# Designing an antibody against an actinomycete thioesterase

The surface this antibody covers on its target, a thioesterase from Actinomycetes, spans a strand near the N-terminus, part of a helix, an arginine-rich loop and a loop bearing proline and aspartate.

Target sequence: MLEPFRVTIDIRTDDLDLNGHVRGPAYLAYADHARWECVWAAGVDPLALKAGNLGPVNLETTIRFRRELRARARIDVLTRFVWEPGKVSRVDQEFVAPDGAVVAEVESVSGLLDLESRRLVPEPGRYWRKYASRPEVLGLP

The binder is an Fv, the paired variable domains of a heavy chain (HC) and a light chain (LC).

Starting sequences: VH: QVQLVQSGAEVKKPGASVKVSCKAFGYIFIIFNIHWVRQAPGQGLEWVGWINPLNGNTNYAQKFQGRVTMTRDTSISTAYMELSRLRSDDTAVYYCAREGQRVPFFAIWGQGTMVTVSS VL: DIQMTQSPSSVSASVGDRVTIACRASESIYYSLNWYQQRPGKAPQLLIYAASKLESGVPSRFSGSGSGTDFTLTINSLQPEDFATYYCQQALFNPLTFGGGTKLEIK

The two are predicted to dock like this:
Amino acid sequence: MLEPFRVTIDIRTDDLDLNGHVRGPAYLAYADHARWECVWAAGVDPLALKAGNLGPVNLETTIRFRRELRARARIDVLTRFVWEPGKVSRVDQEFVAPDGAVVAEVESVSGLLDLESRRLVPEPGRYWRKYASRPEVLGLP
Amino acid sequence: QVQLVQSGAEVKKPGASVKVSCKAFGYIFIIFNIHWVRQAPGQGLEWVGWINPLNGNTNYAQKFQGRVTMTRDTSISTAYMELSRLRSDDTAVYYCAREGQRVPFFAIWGQGTMVTVSS
Amino acid sequence: DIQMTQSPSSVSASVGDRVTIACRASESIYYSLNWYQQRPGKAPQLLIYAASKLESGVPSRFSGSGSGTDFTLTINSLQPEDFATYYCQQALFNPLTFGGGTKLEIK
Repeated sequence: MLEPFRVTIDIRTDDLDLNGHVRGPAYLAYADHARWECVWAAGVDPLALKAGNLGPVNLETTIRFRRELRARARIDVLTRFVWEPGKVSRVDQEFVAPDGAVVAEVESVSGLLDLESRRLVPEPGRYWRKYASRPEVLGLP
Repeated sequence: QVQLVQSGAEVKKPGASVKVSCKAFGYIFIIFNIHWVRQAPGQGLEWVGWINPLNGNTNYAQKFQGRVTMTRDTSISTAYMELSRLRSDDTAVYYCAREGQRVPFFAIWGQGTMVTVSS
Repeated sequence: DIQMTQSPSSVSASVGDRVTIACRASESIYYSLNWYQQRPGKAPQLLIYAASKLESGVPSRFSGSGSGTDFTLTINSLQPEDFATYYCQQALFNPLTFGGGTKLEIK
């Protein structure tokens, strides 16, 4: 099993509330950024997906907060794609401090939309593998 | 086997620039941050900065801001550190180091590149 | 910046001794502390990460403890290959900073 893909996030003061804690919307933005960096690291070109009439869609996102984040602290987002039978996949993400403590978790359910038919494709991992030059980064054989 | 191999020793005059390379082997280059750490003769370790090889983003220690540039060439799995307007107190061994997968510890180090700045 | 203070700056010891090296951070870094060993002329090598977790291949005579601002590296039953310089390093805040080092010498 491959290790999760890691993205380092610099926490900025603009992302903090008045109590010095990272605002809820900032976590979702960091998670989205980390997912796309993982896709890019796998060698997937988003324009190639669009040219093939495919569009990734998020269907559901859950976030759980475990510990506050402070300004200037280093945080990493660990991303793992989970491929299951059917039309959807899961993306599991952990926000981790440098000592390994989990400070937040994000779980997303996503699909791959056929832009012509407007339907989710079955077995999206097969399509992702086709476009990835490094499918192992996405946890695909 | 995972390994970082650095370019050879350099001798420079004050005011010149130096560019040190760090070639990665045995892993997917773009998924791990690369740090640069230096050590003046007889002194301790000093962090210079890091680069994300995927997108080229960098973070430099304030002391080096404006004089250091970190780059990479993903086609040859190589990171670079360039230091300009060299002074005698820039004489040091310069190391590149790779981060770990889950925790940002430096388990993989290059062999070091001696940069000597003398007139 | 987070200042890391190591003590002592040097220590003389004999093979078989127990040696303790201290590291103090200028503010809490929780458990985000690493320890490195550096032999003369060599690159540093990771010993301990996250304050107390032993890196793969590191002998069990090495241990780390502490949290917050005060941390300790302990070497039980010192061996000849352990004569080196030891550095602590905080990983939580940029810029990453190292302690000044502790040189361990044979008595």

Binder residues are marked HC or LC, and unmarked residues belong to the target. Numbering is sequential along each chain. Every structure and change in binding here is computed, not measured. Each round edits the working design, the best so far, and is judged against it.

## HC CDR3 and the LC loops

HC Gln101 rests against Glu3 and hydrogen-bonds to the Pro4 backbone, while its own backbone bonds to Arg6. Would swapping in HC p.Gln101Arg improve the design?

No, the prediction is a lateral change, and the edit is not kept. Arginine forms a salt bridge with Glu3, as does LC Glu27 with Arg70, perhaps offsetting the loss of glutamine's hydrogen bonds.

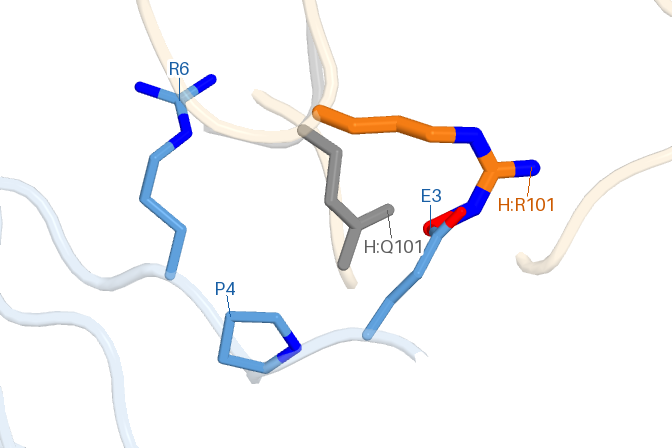
HC p.Gln101Arg, with the old side chain gray, the new one orange, and target Glu3, Pro4 and Arg6 blue. Only one of the repeated predictions is pictured each time, with dashes for its possible hydrogen bonds; the discussion ignores those that don't recur across predictions.

LC Leu92 touches Ala73 and Pro98 and pairs backbones with Arg74. Assuming LC p.Leu92Glu is introduced, is binding predicted to drop?

No, it is predicted to rise, and the edit joins the working design. Glutamate keeps the backbone bond and makes a salt bridge to Arg67, so its charge probably suits this basic loop. Elsewhere, LC Asp1 and LC Asn94 engage Arg72, and HC Val103 meets Pro98.

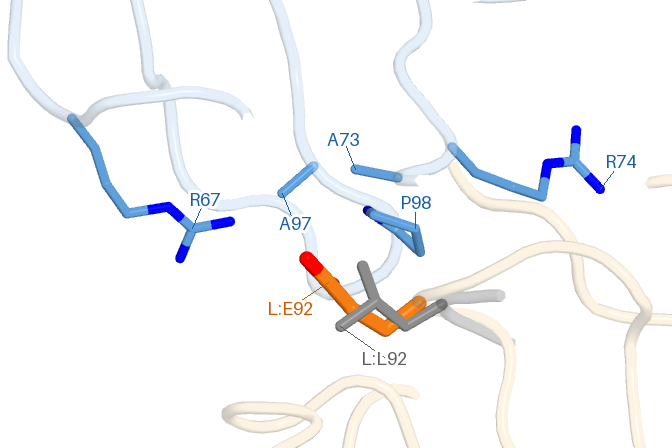
LC p.Leu92Glu beside target Arg67, Ala73, Arg74 and Pro98.

HC Gln101 still contacts Glu3, Pro4 and Arg6. How does HC p.Gln101Phe affect the bound state?

The modelled complex is greatly destabilised, so glutamine stays. Phenylalanine only leans on Glu3, and LC Asp1 loses Arg72. Like arginine it gives up the hydrogen bonds, but without a compensating salt bridge, which may explain the difference.

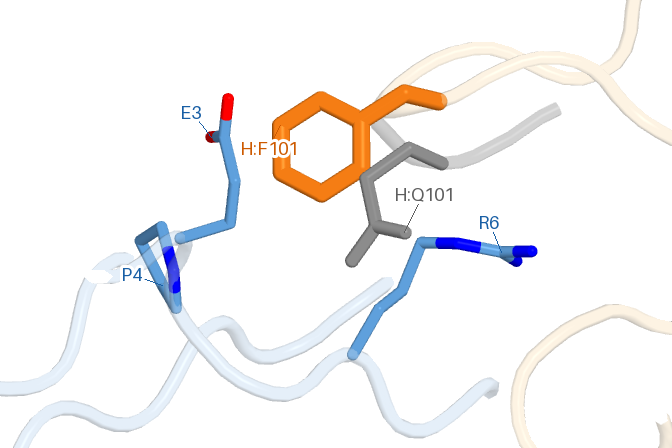
HC p.Gln101Phe beside target Glu3, Pro4 and Arg6.

HC Gln101 bonds to Pro4 and Arg6, LC Ser32 to the Asp99 backbone, and LC Glu92 to Arg67 and Arg74. What is the effect of combining HC p.Gln101Asn, LC p.Ser32Leu and LC p.Glu92Ile?

Very unfavourable: predicted binding suffers badly, and none is kept. No reliable bound arrangement emerges. Removing polar LC side chains may contribute, but no single edit can be blamed.

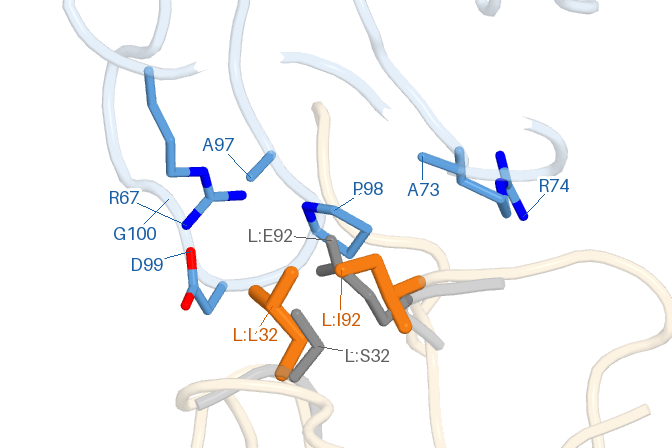
LC p.Glu92Ile and LC p.Ser32Leu laid onto the earlier pose, near target Arg67, Arg74 and Asp99.

## The helix and the arginine-rich loop

HC Leu54 lies against Glu37, Trp40 and Ala41, LC Phe93 touches Arg70 and Ala73, and LC Asn94 pairs backbones with Arg72. With HC p.Leu54Arg, LC p.Phe93Tyr and LC p.Asn94Tyr, is binding tighter or looser?

Tighter, by prediction, and all three carry forward. HC Arg54 forms a salt bridge with Glu37, LC Tyr93 adds a hydrogen bond to Arg70, and LC Tyr94 spreads over Arg72, Ala73 and Arg74. Together these apparently outweigh lost HC contacts with Ala41, Glu37 and Arg6, though the credit cannot be divided.

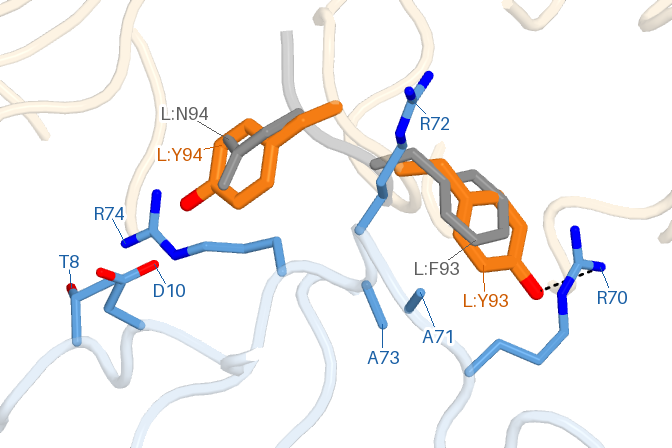
LC p.Phe93Tyr and LC p.Asn94Tyr beside target Arg70, Arg72, Ala73 and Arg74.

LC Ala91 touches Pro98. Would LC p.Ala91Val improve on the working design?

No, it is computed to be a sideways move, so alanine stays. The larger valine touches the same proline and finds no new partner.

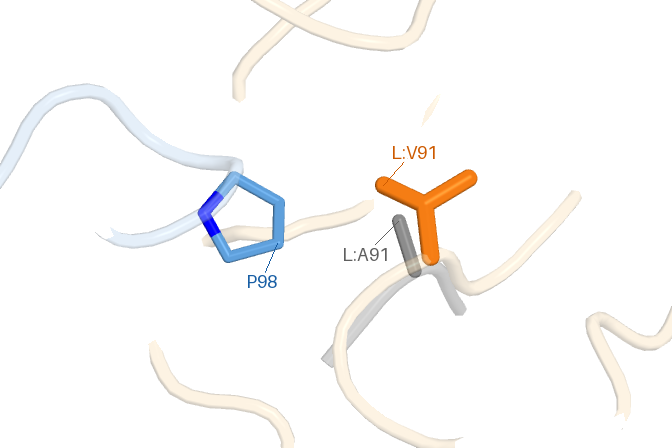
LC p.Ala91Val beside target Pro98.

HC Phe32 has no lasting target contact, while HC Arg54 pairs with Glu37. If HC p.Phe32Tyr and HC p.Arg54Tyr are introduced, is binding predicted to drop?

Yes, steeply, and both are discarded. The variant cannot be placed on the target with confidence. Losing the positive charge facing Glu37 is a plausible cause, but this round does not isolate it.

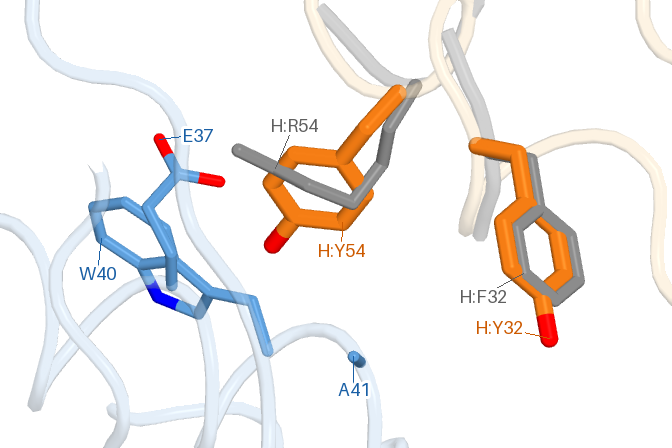
HC p.Arg54Tyr and HC p.Phe32Tyr laid onto the earlier pose, with target Glu37, Trp40 and Ala41.

HC Trp50 rests on Thr8, LC Ser32 touches Pro98 and bonds to Asp99, and LC Tyr93 bonds to Arg70. What do HC p.Trp50Tyr, LC p.Ser32Ala and LC p.Tyr93Trp do to the bound state?

It is strongly destabilised in the prediction, and the working design stands. Each replacement still packs against the target, but the hydrogen bonds to Asp99 and Arg70 vanish, suggesting that packing alone cannot replace them.

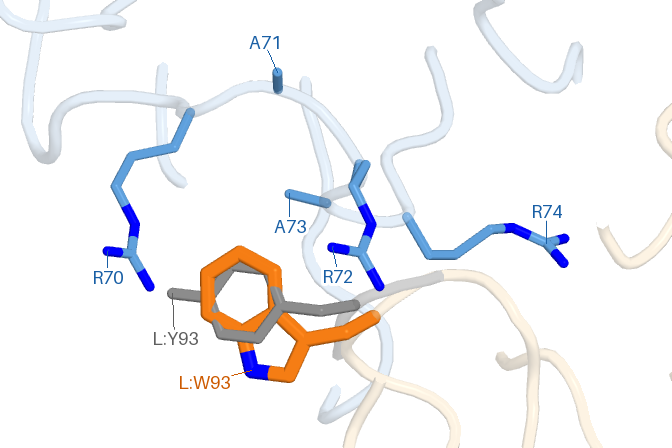
LC p.Tyr93Trp beside target Arg70, Arg72 and Ala73.

## Around the Pro98 loop

HC Pro104 sits against Arg74, and LC Ala91 against Pro98. What effect do HC p.Pro104Leu and LC p.Ala91Val have together?

Favourable: predicted binding improves, and both are kept. HC Leu104 touches Arg74 and Pro98 and pairs backbones with the latter, plausibly using the amide hydrogen that proline lacks. Other HC residues gain packing on Phe5, Arg6 and Leu78. LC Val91 still touches Pro98 and is neutral alone, so leucine is the likelier cause, although they could cooperate.

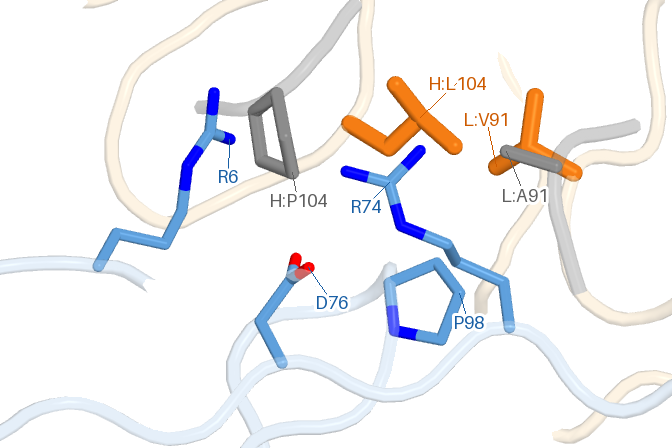
HC p.Pro104Leu and LC p.Ala91Val beside target Arg74 and Pro98.

HC Phe32 grazes Arg6. HC Arg102 lies on Leu78 and Val96 and bonds to Glu94 and Gly100, while LC Glu92 pairs with Arg67. Do HC p.Phe32Tyr, HC p.Arg102Tyr and LC p.Glu92Leu tighten or loosen binding?

They are expected to loosen it and are dropped. HC Tyr32 changes little, HC Tyr102 contacts Pro4 and Leu78, and LC Leu92 reaches Pro98. These contacts probably fail to repay the lost salt bridges to Glu94 and Arg67.

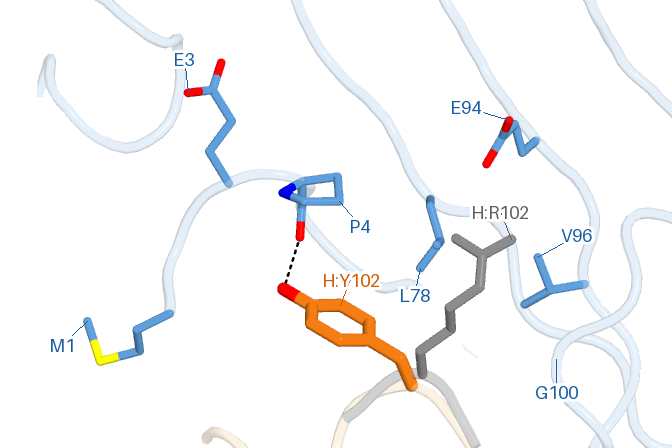
HC p.Arg102Tyr beside target Pro4, Leu78, Glu94 and Val96.

HC Arg54 contacts Phe5 and Glu37, while HC Val103 and LC Ser32 both meet Asp99. Would adopting HC p.Arg54Met, HC p.Val103Lys and LC p.Ser32Trp be an improvement?

No, it is a large predicted setback, and none is adopted. There is no dependable structure to inspect, so lost charge pairing at Glu37 and crowding near Asp99 remain guesses.

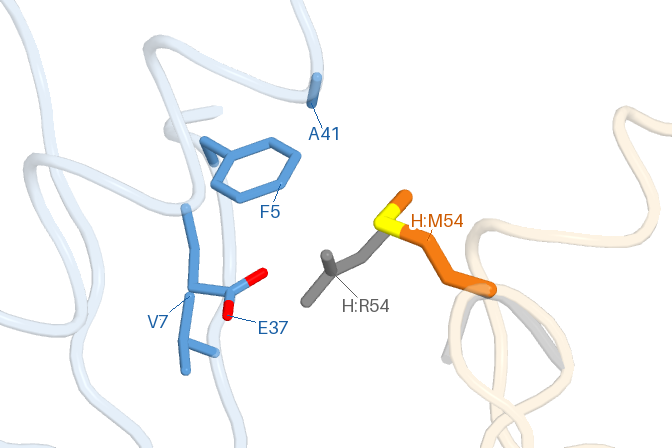
HC p.Arg54Met laid onto the earlier pose, near target Phe5, Glu37 and Ala41.

## The LC loops and the contacts near Thr8

LC Tyr94 covers Arg72, Ala73 and Arg74, and its backbone bonds to Arg72. Is binding predicted to drop with LC p.Tyr94Lys?

Yes, it is predicted to drop, so tyrosine stays. Lysine preserves the backbone pairing but packs only against Arg72. Positive charge among arginines is probably unwelcome, and HC Glu99 also ends up near the like-charged Asp76.

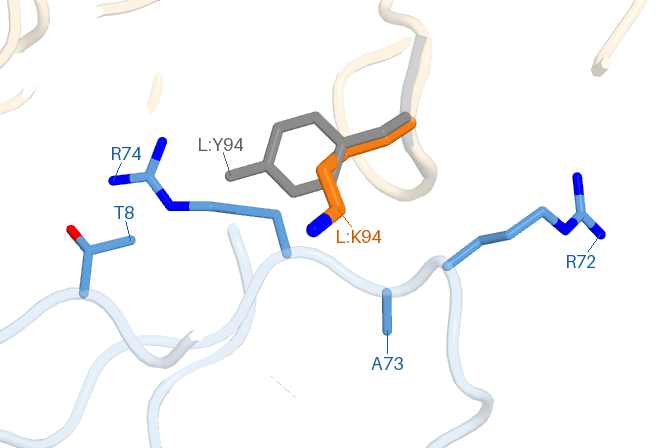
LC p.Tyr94Lys beside target Arg72, Ala73 and Arg74.

HC Leu104 contacts Arg74 and Pro98, while LC Tyr31 and LC Ser32 hydrogen-bond to Asp99. How do HC p.Leu104Glu, LC p.Tyr31His and LC p.Ser32Trp affect the bound state?

It is computed to be severely destabilised, and the edits are set aside. No trustworthy pose results. Added charge and bulk may disturb the fit around Pro98 and Asp99.

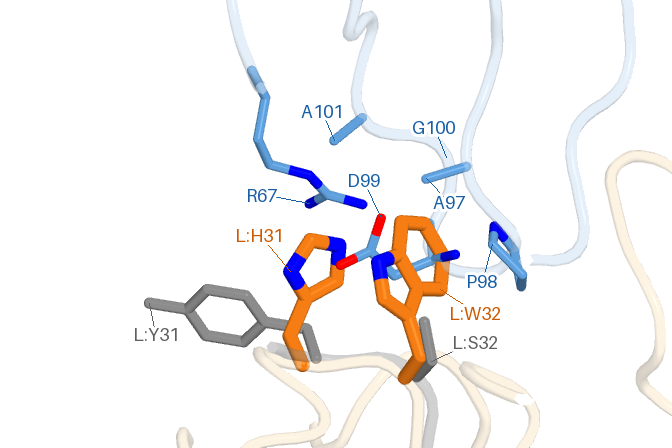
LC p.Ser32Trp and LC p.Tyr31His laid onto the earlier pose, near target Pro98 and Asp99.

LC Tyr94 still lies across Arg72, Ala73 and Arg74. What is the effect of LC p.Tyr94Ser?

Unfavourable: modelled binding suffers, and the edit is not kept. Serine retains the backbone pairing without the packing. HC Glu99, HC Gly100 and HC Gln101 also lose contacts with Arg6, so the cost may partly arise elsewhere in the interface.

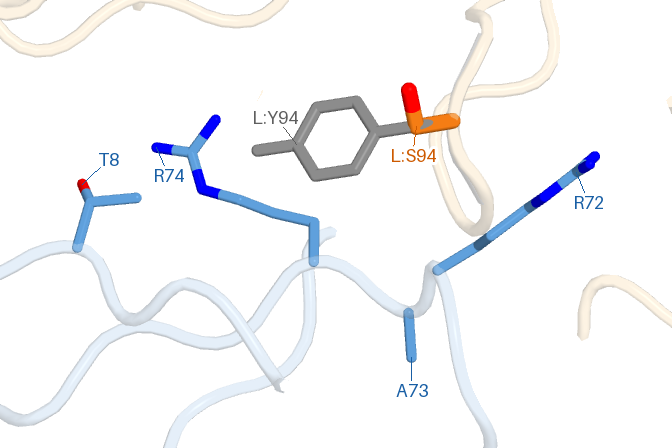
LC p.Tyr94Ser beside target Thr8, Arg72 and Arg74.

HC Asn33 hydrogen-bonds to Thr8, HC Asn57 has no regular target partner, and LC Ala50 touches Asp99. Is binding tighter or looser with HC p.Asn33Met, HC p.Asn57His and LC p.Ala50His?

Far looser, the prediction says, and the working design stands. HC Met33 touches Thr8 without bonding, HC His57 stays unengaged, and LC His50 bonds to the Asp99 backbone. The binder shifts and HC CDR3 loses contacts with Arg6 and Leu78, which likely outweighs that gain.

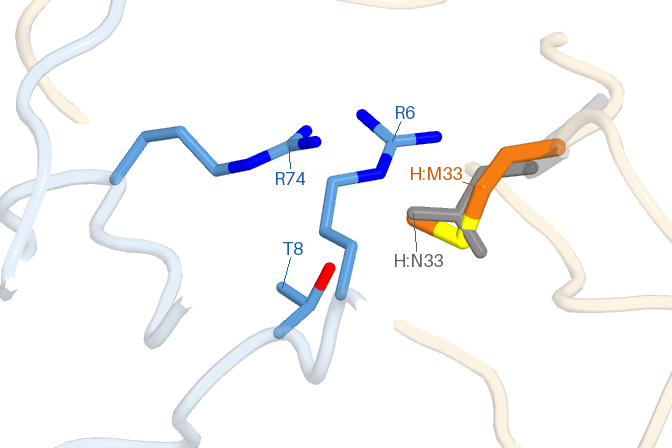
HC p.Asn33Met beside target Arg6, Thr8 and Arg74.

LC Ser32 and LC Ala50 meet Asp99, and LC Glu92 holds Arg67 and Arg74. Would switching to LC p.Ser32Phe, LC p.Ala50His and LC p.Glu92Trp improve matters?

No, the prediction is a major setback with no convincing pose, so none is kept. All three side chains grow and the charge facing Arg67 disappears, making crowding and lost attraction possible causes.

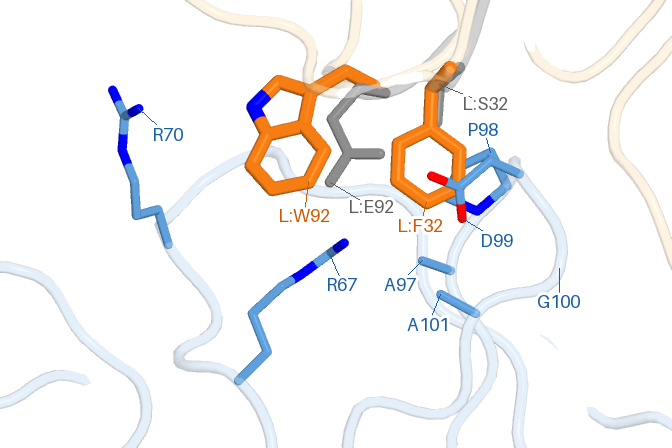
LC p.Glu92Trp and LC p.Ser32Phe laid onto the earlier pose, near target Arg67, Pro98 and Asp99.

Suppose LC p.Tyr94Thr replaces the ring covering Arg72, Ala73 and Arg74. Is binding predicted to drop?

No, it is predicted to stay about level, and tyrosine remains. Threonine keeps the backbone pairing, though the packing goes, as does the bond from LC Tyr93 to Arg70. Unlike serine, it leaves the HC contacts with Arg6 intact, but the contacts do not fully explain why it matches tyrosine.

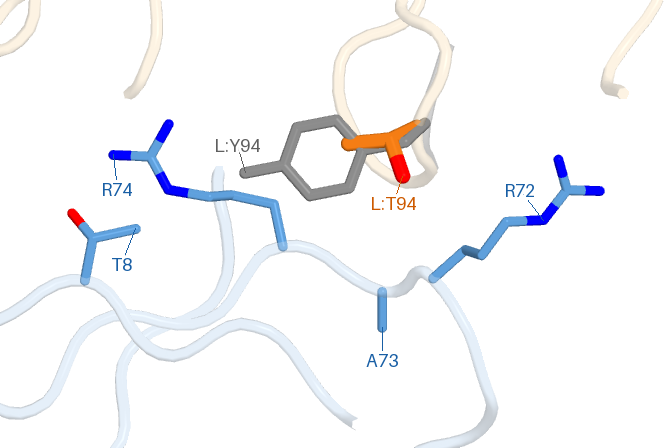
LC p.Tyr94Thr beside target Arg72, Ala73 and Arg74.

## The whole interface

The best design carries HC p.Leu54Arg and p.Pro104Leu with LC p.Ala91Val, p.Leu92Glu, p.Phe93Tyr and p.Asn94Tyr. It is predicted to bind far better than the start, with a confidently modelled interface.

Final sequences: VH: QVQLVQSGAEVKKPGASVKVSCKAFGYIFIIFNIHWVRQAPGQGLEWVGWINPRNGNTNYAQKFQGRVTMTRDTSISTAYMELSRLRSDDTAVYYCAREGQRVLFFAIWGQGTMVTVSS VL: DIQMTQSPSSVSASVGDRVTIACRASESIYYSLNWYQQRPGKAPQLLIYAASKLESGVPSRFSGSGSGTDFTLTINSLQPEDFATYYCQQVEYYPLTFGGGTKLEIK

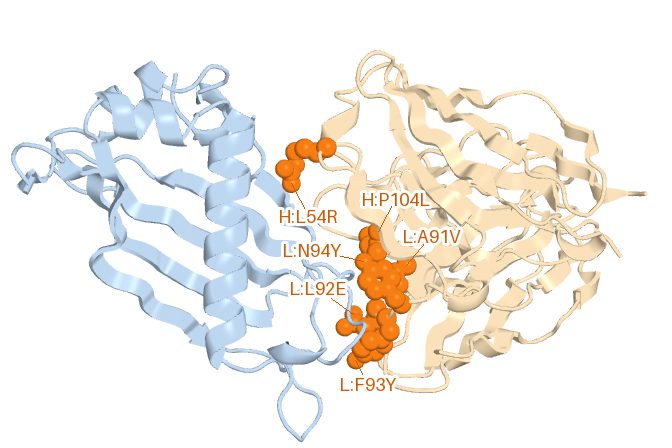
The final complex, with the target pale blue, the binder pale orange and side chains that differ from the start as orange spheres.

The predictions favour matched charges: acidic LC Glu92 facing Arg67, and basic HC Arg54 and HC Arg102 facing Glu37 and Glu94. They also favour hydrogen bonds from the HC CDR3 backbone to Arg6, HC Asn33 to Thr8, LC Tyr93 to Arg70 and the small LC Ser32 to Asp99. Against Pro98, HC Leu104 supplies both a hydrophobic side chain and a backbone bond. At LC 94, tyrosine or threonine serves.

Single edits argue against phenylalanine at HC 101 and lysine or serine at LC 94. Less directly, since the evidence comes from combined edits, the predictions favour avoiding bulk at LC 32 and keeping the salt bridges rather than trading them for hydrophobic contact.